Interviewer: How does a nanobody grip a largely helical surface where greasy side chains lie among amides and charges? The target is a DUF7662 domain-containing protein from Bacillales.

Target sequence: MRGEKYLQLQQFLKSNGSECITLSFGNIEMILGFKLPDSAYKYSAWWSNNIGSHTQAHSWVDAGYKTQSIQLGNQVIFKKDIIR

Starting nanobody: QVQLQESGGGLVQAGGSLRLSCAASERISSIQAMGWFRQGPGKEREFAAAILISSGIPYYADSVKGRFTISRDNDKNTVYLQMNSLKPDDTAVYYCAALVKRRRGPLTSTEGYNYWGQGTQVTVSS

Computed backbone of the complex, before any changes:
Amino acid sequence: MRGEKYLQLQQFLKSNGSECITLSFGNIEMILGFKLPDSAYKYSAWWSNNIGSHTQAHSWVDAGYKTQSIQLGNQVIFKKDIIR
Amino acid sequence: QVQLQESGGGLVQAGGSLRLSCAASERISSIQAMGWFRQGPGKEREFAAAILISSGIPYYADSVKGRFTISRDNDKNTVYLQMNSLKPDDTAVYYCAALVKRRRGPLTSTEGYNYWGQGTQVTVSS
């Protein structure tokens, strides 16, 4: 299932629409309604924009965003992907 | 325990505006998110808007985006919903909700919130 687990994050990013959105891990978990997996806290690779190998990336890539900066356990910066 | 008191509902003509308020019994800085849900006649309670209290970032349902604005005032321990360009379909009881710590669902579901107000009626006449 492509991105459906994290669909609420996709909808939030679409609704916001800002060029740059900074969300704490706590913000993301409130939006989703569940905790991110341990790997999201431990590995920046979990936040990769490669939707072929990281299906969770659909939640931000399909909303038109890419992860730009990752502070594991703290925050993620999402940037609109219109600059590619 | 958080107590929530809504106010500002009423009768308004289509195209008009109303501002709802939700006063919290605790400082809103100790609340993680606050939201507004609405329940129209014969319908399920549905998400309208929410605000992430620490960041001030709002989240809107598609049906109200561009017409409603959620905001906070830490000095008054209050969250507001400014409702512009009101339509008869916006007729509903509007409920304020707060998330303190425990969540059982996303911000767009009733299960995402721990505390609820008693609601305030908004009626939009054509």

Designer: It has to cover the nonpolar groups while leaving the polar ones with partners or water. Every structure and change in binding here is a computed prediction, unconfirmed by measurement. Numbering runs sequentially along each chain, without an antibody scheme. Each trial edits the parent sequence, meaning the best binder so far.

Interviewer: Is this binder improved by Y59->F with R103->L?

Designer: It appears not; predicted binding worsens greatly. In the parent, Y59 in CDR2 rests against target Q11, F12 and S15, and R103 in CDR3 forms a salt bridge with target E29. The variant has no reliable placement, and neither edit can be blamed alone.

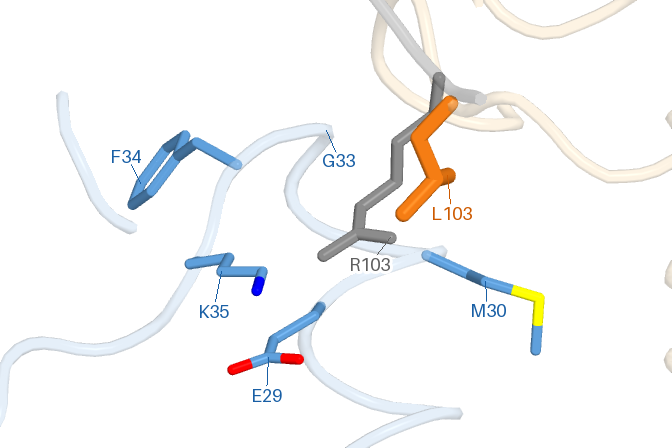
R103->L near target E29, M30 and G33 to K35, with the old side chain gray, the new one orange and target residues blue. Dashes in these pictures mark polar contacts in a single prediction; only those that persist from model to model count as bonds in the text.

Interviewer: Does S55->N with P106->V represent an improvement?

Designer: No, a large predicted regression. N55 in CDR2 gains hydrogen bonds to target N27 and the T22 backbone. But V106 in CDR3 loses proline's contact with target Q8, and binder R103 lets go of target E29, losses that may outweigh the gains.

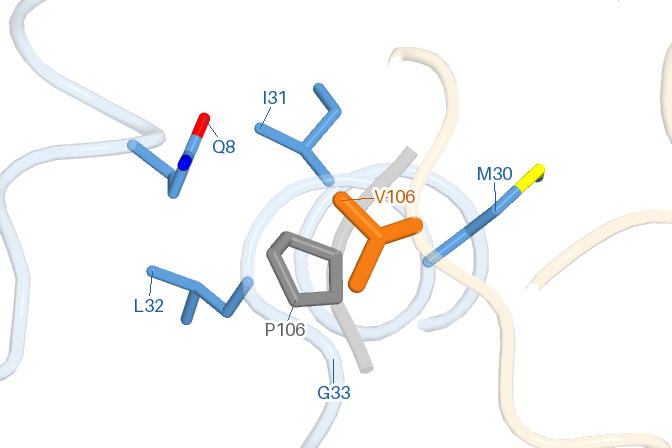
P106->V beside target Q8 and M30 to G33.

Interviewer: After G105->T and L107->V, how well does it bind?

Designer: Probably far less well. In the parent's CDR3, G105 only grazes the target, while L107 lies against target M30 and I31 and makes a backbone-to-backbone hydrogen bond with that methionine. Two beta-branched residues might distort the loop, but no dependable complex emerges to show it.

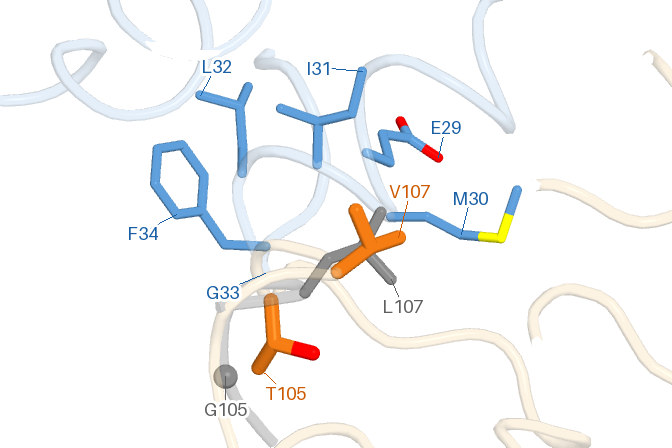
G105->T and L107->V overlaid on the parent's pose, near target E29 to F34.

Interviewer: Does L52->F hurt or help?

Designer: It helps, by prediction, and joins the parent sequence. Leucine at this CDR2 position leans only on target N27. Phenylalanine keeps that contact and reaches target F12, M30 and I31, so the larger ring plausibly covers a hydrophobic patch spanning both helices.

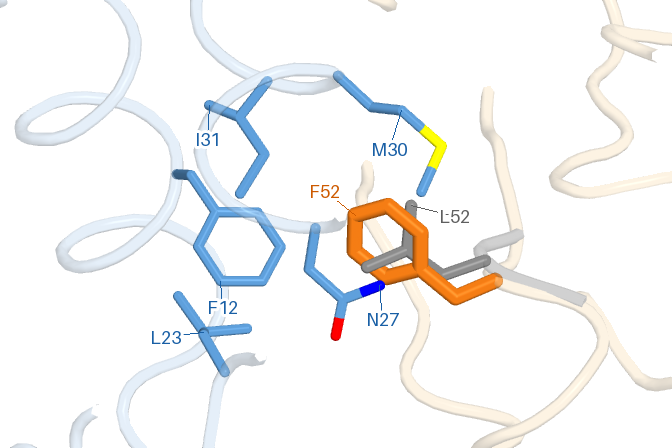
L52->F among target F12, L23, N27, M30 and I31.

Interviewer: Rate R103->Y: helps, hurts, or neutral?

Designer: It hurts predicted binding badly. Tyrosine cannot reproduce arginine's salt bridge to target E29, but with no trustworthy structure for the variant, the cause stays uncertain.

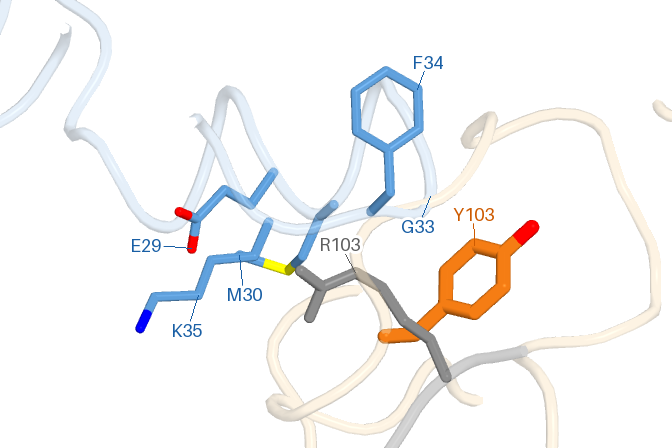
R103->Y overlaid on the parent's pose, near target E29, M30 and G33 to K35.

Interviewer: Suppose I claim that Q32->E with R103->Y beats the parent sequence. Do you agree?

Designer: I disagree; predicted binding is about equal, so the parent stays. Binder position 32, in CDR1, touches target M30 either way. Y103 hydrogen-bonds to target E29 and lies against target F34 and K35, while binder R102 takes up the salt bridge. Some packing elsewhere is lost. Q32->E apparently offsets the cost of the tyrosine.

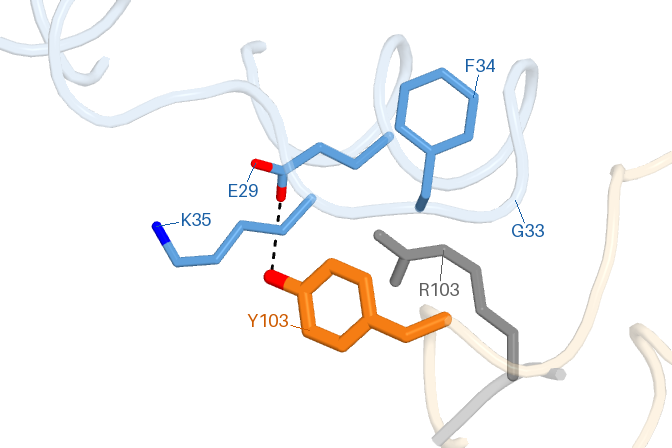
R103->Y near target E29 and G33 to K35, with the parent overlaid on the new pose.

Interviewer: Is the binder improved by S55->E with R103->Y?

Designer: It appears so in the prediction, and both edits are carried forward. S55 has no steady contact, whereas E55 hydrogen-bonds to target N27. Y103 again meets target E29, F34 and K35. Since the tyrosine alone fares badly, E55 makes the difference in this pairing, perhaps through its new bond or its charge.

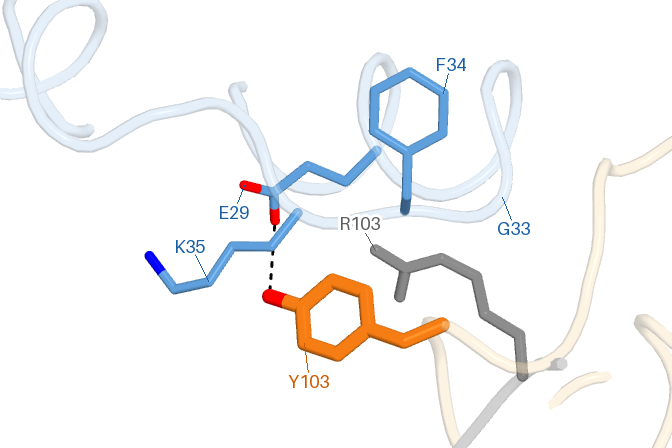
R103->Y beside target E29 and G33 to K35, with the previous binder overlaid on the new pose.

Interviewer: Does P106->I represent an improvement?

Designer: No, a large computed regression. Proline nestles against target Q8 and L32, while isoleucine only brushes target M30, I31 and G33. Binder Y103 also loses target E29 and F34, which suggests that proline's rigid ring holds CDR3 in shape.

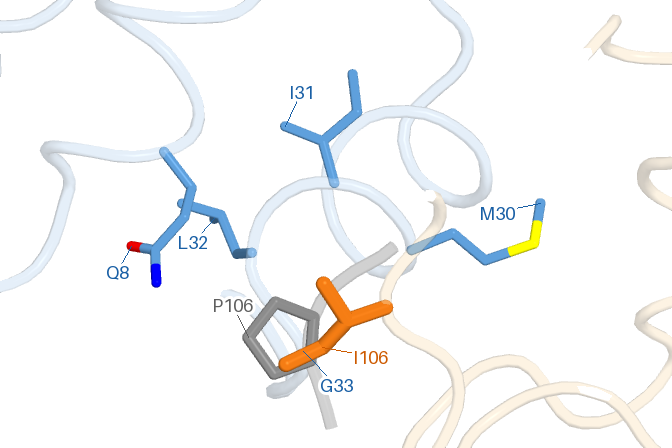
P106->I beside target Q8 and M30 to G33.

Interviewer: After F52->L and I57->N, how well does it bind?

Designer: Probably much less well. L52 gives up the ring's contact with target M30, and binder L107 loses its backbone bond to that residue. N57 in CDR2 still touches target F12 and adds a hydrogen bond to the target's T22 backbone, apparently without making up the loss. The two edits' effects cannot be separated.

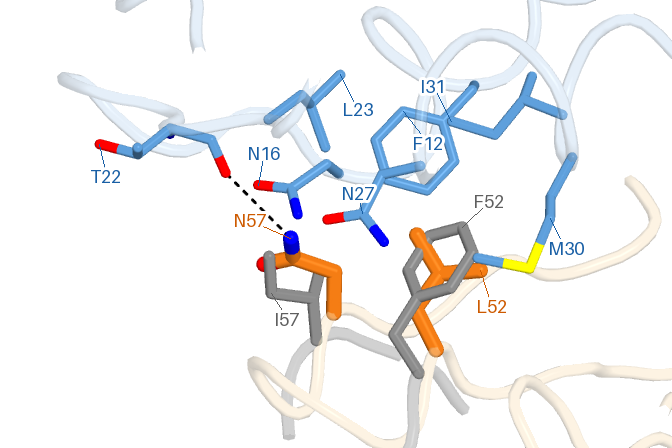
F52->L and I57->N near target F12, T22, N27, M30 and I31.

Interviewer: Does I57->S hurt or help?

Designer: It hurts predicted binding severely. Isoleucine sits against target F12, whereas serine makes no lasting contact, and binder Y103 loses its hydrogen bond to target E29. A small polar side chain probably covers the target's aromatic ring poorly.

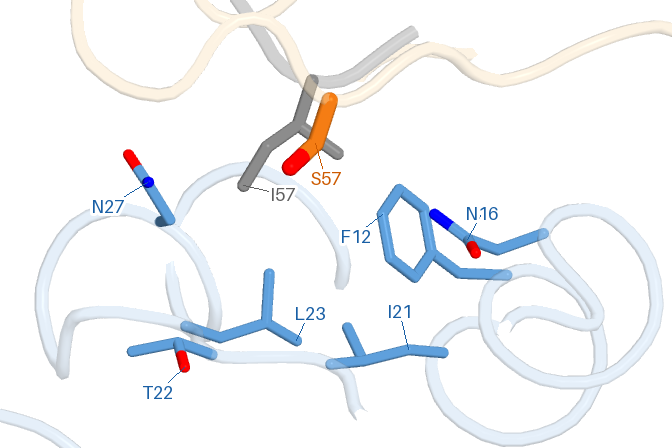
I57->S near target F12, N16, I21 to L23 and N27.

Interviewer: How do you rate L107->K: helpful, harmful, or neutral?

Designer: Very harmful, by prediction. Leucine lies on target I31 beside its backbone bond to target M30. The variant finds no convincing binding position, so I can only infer that a charge is unwelcome on this nonpolar surface.

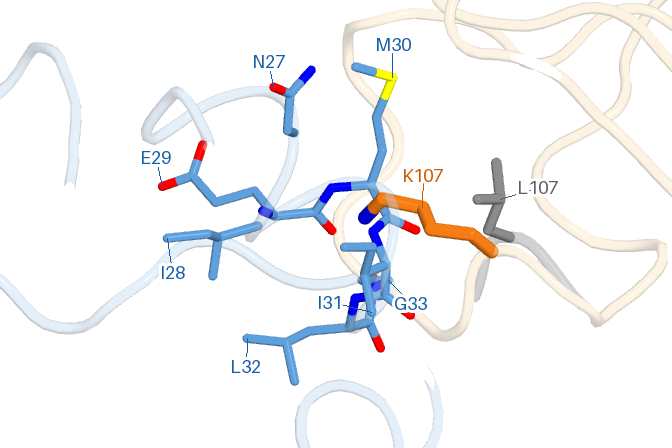
L107->K overlaid on the parent's pose, near target N27 to G33.

Interviewer: The claim is that S54->D with I57->L makes a better binder. Agree or disagree?

Designer: Disagree; it is predicted to bind far worse. CDR2 position 54 has no steady contact before or after, and L57 still meets target F12. Yet binder Y60 loses its backbone bond to target S15, and Y103 loses target E29. Contacts at the edited positions don't explain this.

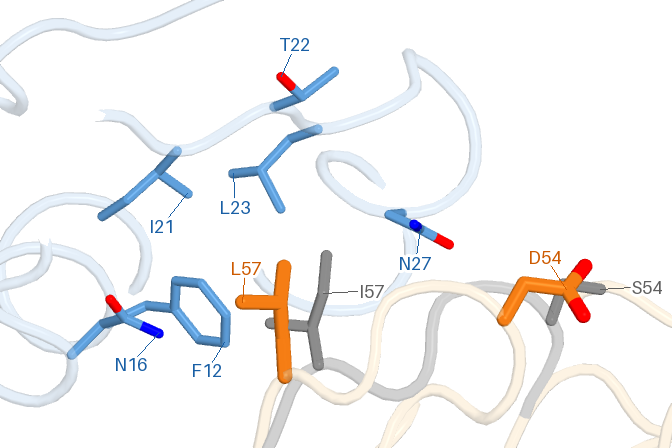
S54->D and I57->L near target F12, N16, I21 to L23 and N27.

Interviewer: Is the binder improved by E55->V with R104->T?

Designer: It appears not; modelled binding falls sharply, with no reliable pose. Valine cannot make glutamate's hydrogen bond to target N27. R104 in CDR3 only skims target G33, but its replacement could matter too.

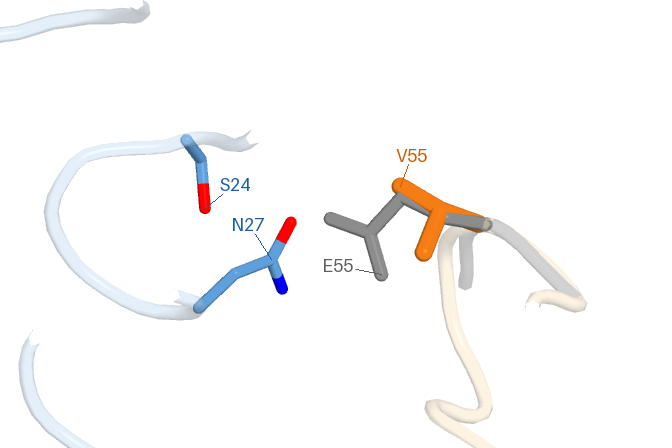
E55->V overlaid on the parent's pose, near target S24 and N27.

Interviewer: Does P106->D represent an improvement?

Designer: No, a large predicted regression, without a credible complex. Aspartate puts a charge where proline meets target Q8 and L32. Since nonpolar replacements also fare badly, losing the ring may be the common cause.

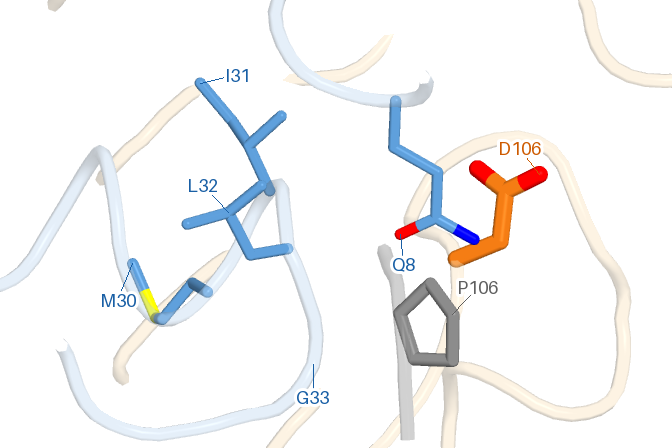
P106->D beside target Q8 and M30 to G33.

Interviewer: After Y103->L and T108->D, how well does it bind?

Designer: Probably about as well as before, so neither edit is kept. L103 lacks tyrosine's hydrogen bond but lies along target E29, M30, G33, F34 and K35. D108 in CDR3 loses threonine's hydrogen bond to target Q8. Broader packing may compensate for the missing bonds.

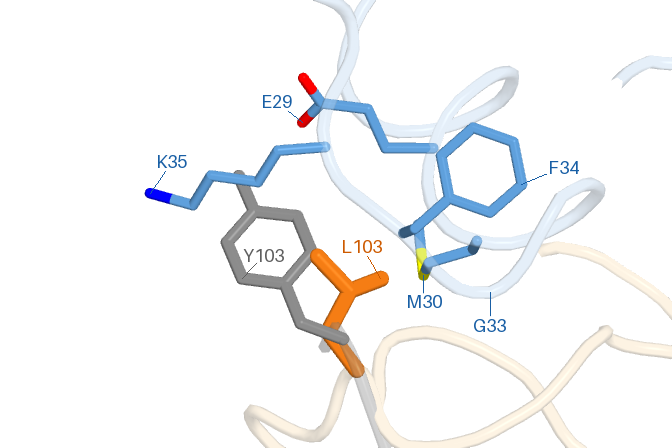
Y103->L beside target E29, M30 and G33 to K35.

Interviewer: Does L107->Y hurt or help?

Designer: Neither, by prediction, and the parent stays. Tyrosine keeps the backbone bond to target M30 and the contact with target I31, and adds packing against the methionine. Binder Y60 and T108 lose their hydrogen bonds, possibly cancelling that gain.

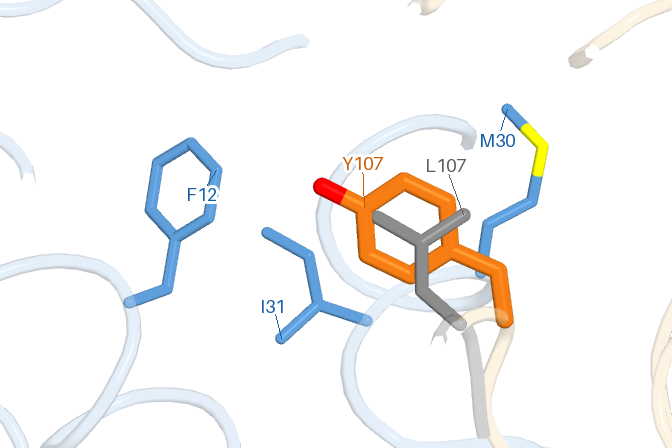
L107->Y beside target F12, M30 and I31.

Interviewer: Which design is best overall?

Designer: The one carrying L52->F, S55->E and R103->Y. It is predicted to bind far better than the start, with a confidently modelled interface.

Final sequence: QVQLQESGGGLVQAGGSLRLSCAASERISSIQAMGWFRQGPGKEREFAAAIFISEGIPYYADSVKGRFTISRDNDKNTVYLQMNSLKPDDTAVYYCAALVKRYRGPLTSTEGYNYWGQGTQVTVSS

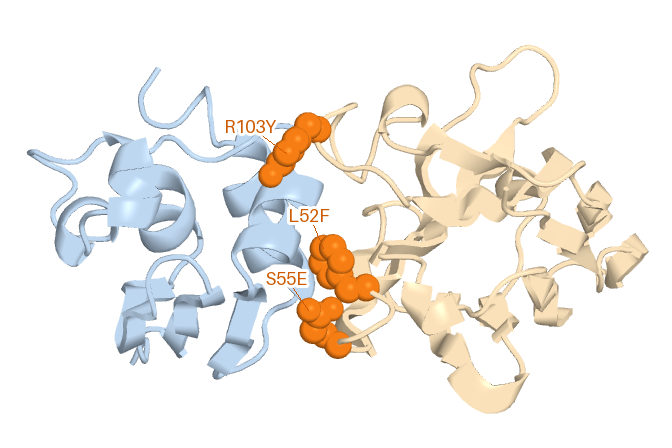
The whole final complex, with the target pale blue, the binder pale orange and side chains that differ from the start as orange spheres.

Interviewer: What does this target want from a binder?

Designer: The predictions favor hydrophobic cover over target F12, M30 and I31. The binder supplies it with an aromatic ring at 52, isoleucine at 57, and leucine or tyrosine at 107, whose backbone bonds to target M30. Proline at 106 seems to organize CDR3, while binder Y59 and the framework residues Y60 and K65 hold the helix around target S15.

At the rim, they favor binder E55 facing target N27, together with tyrosine at 103 along target E29, F34 and K35, and R102 pairing with that glutamate. Leucine at 103 is tolerated alongside D108. They argue against replacing P106, shrinking 57 to serine, putting lysine at 107, or introducing Y103 without a supporting edit.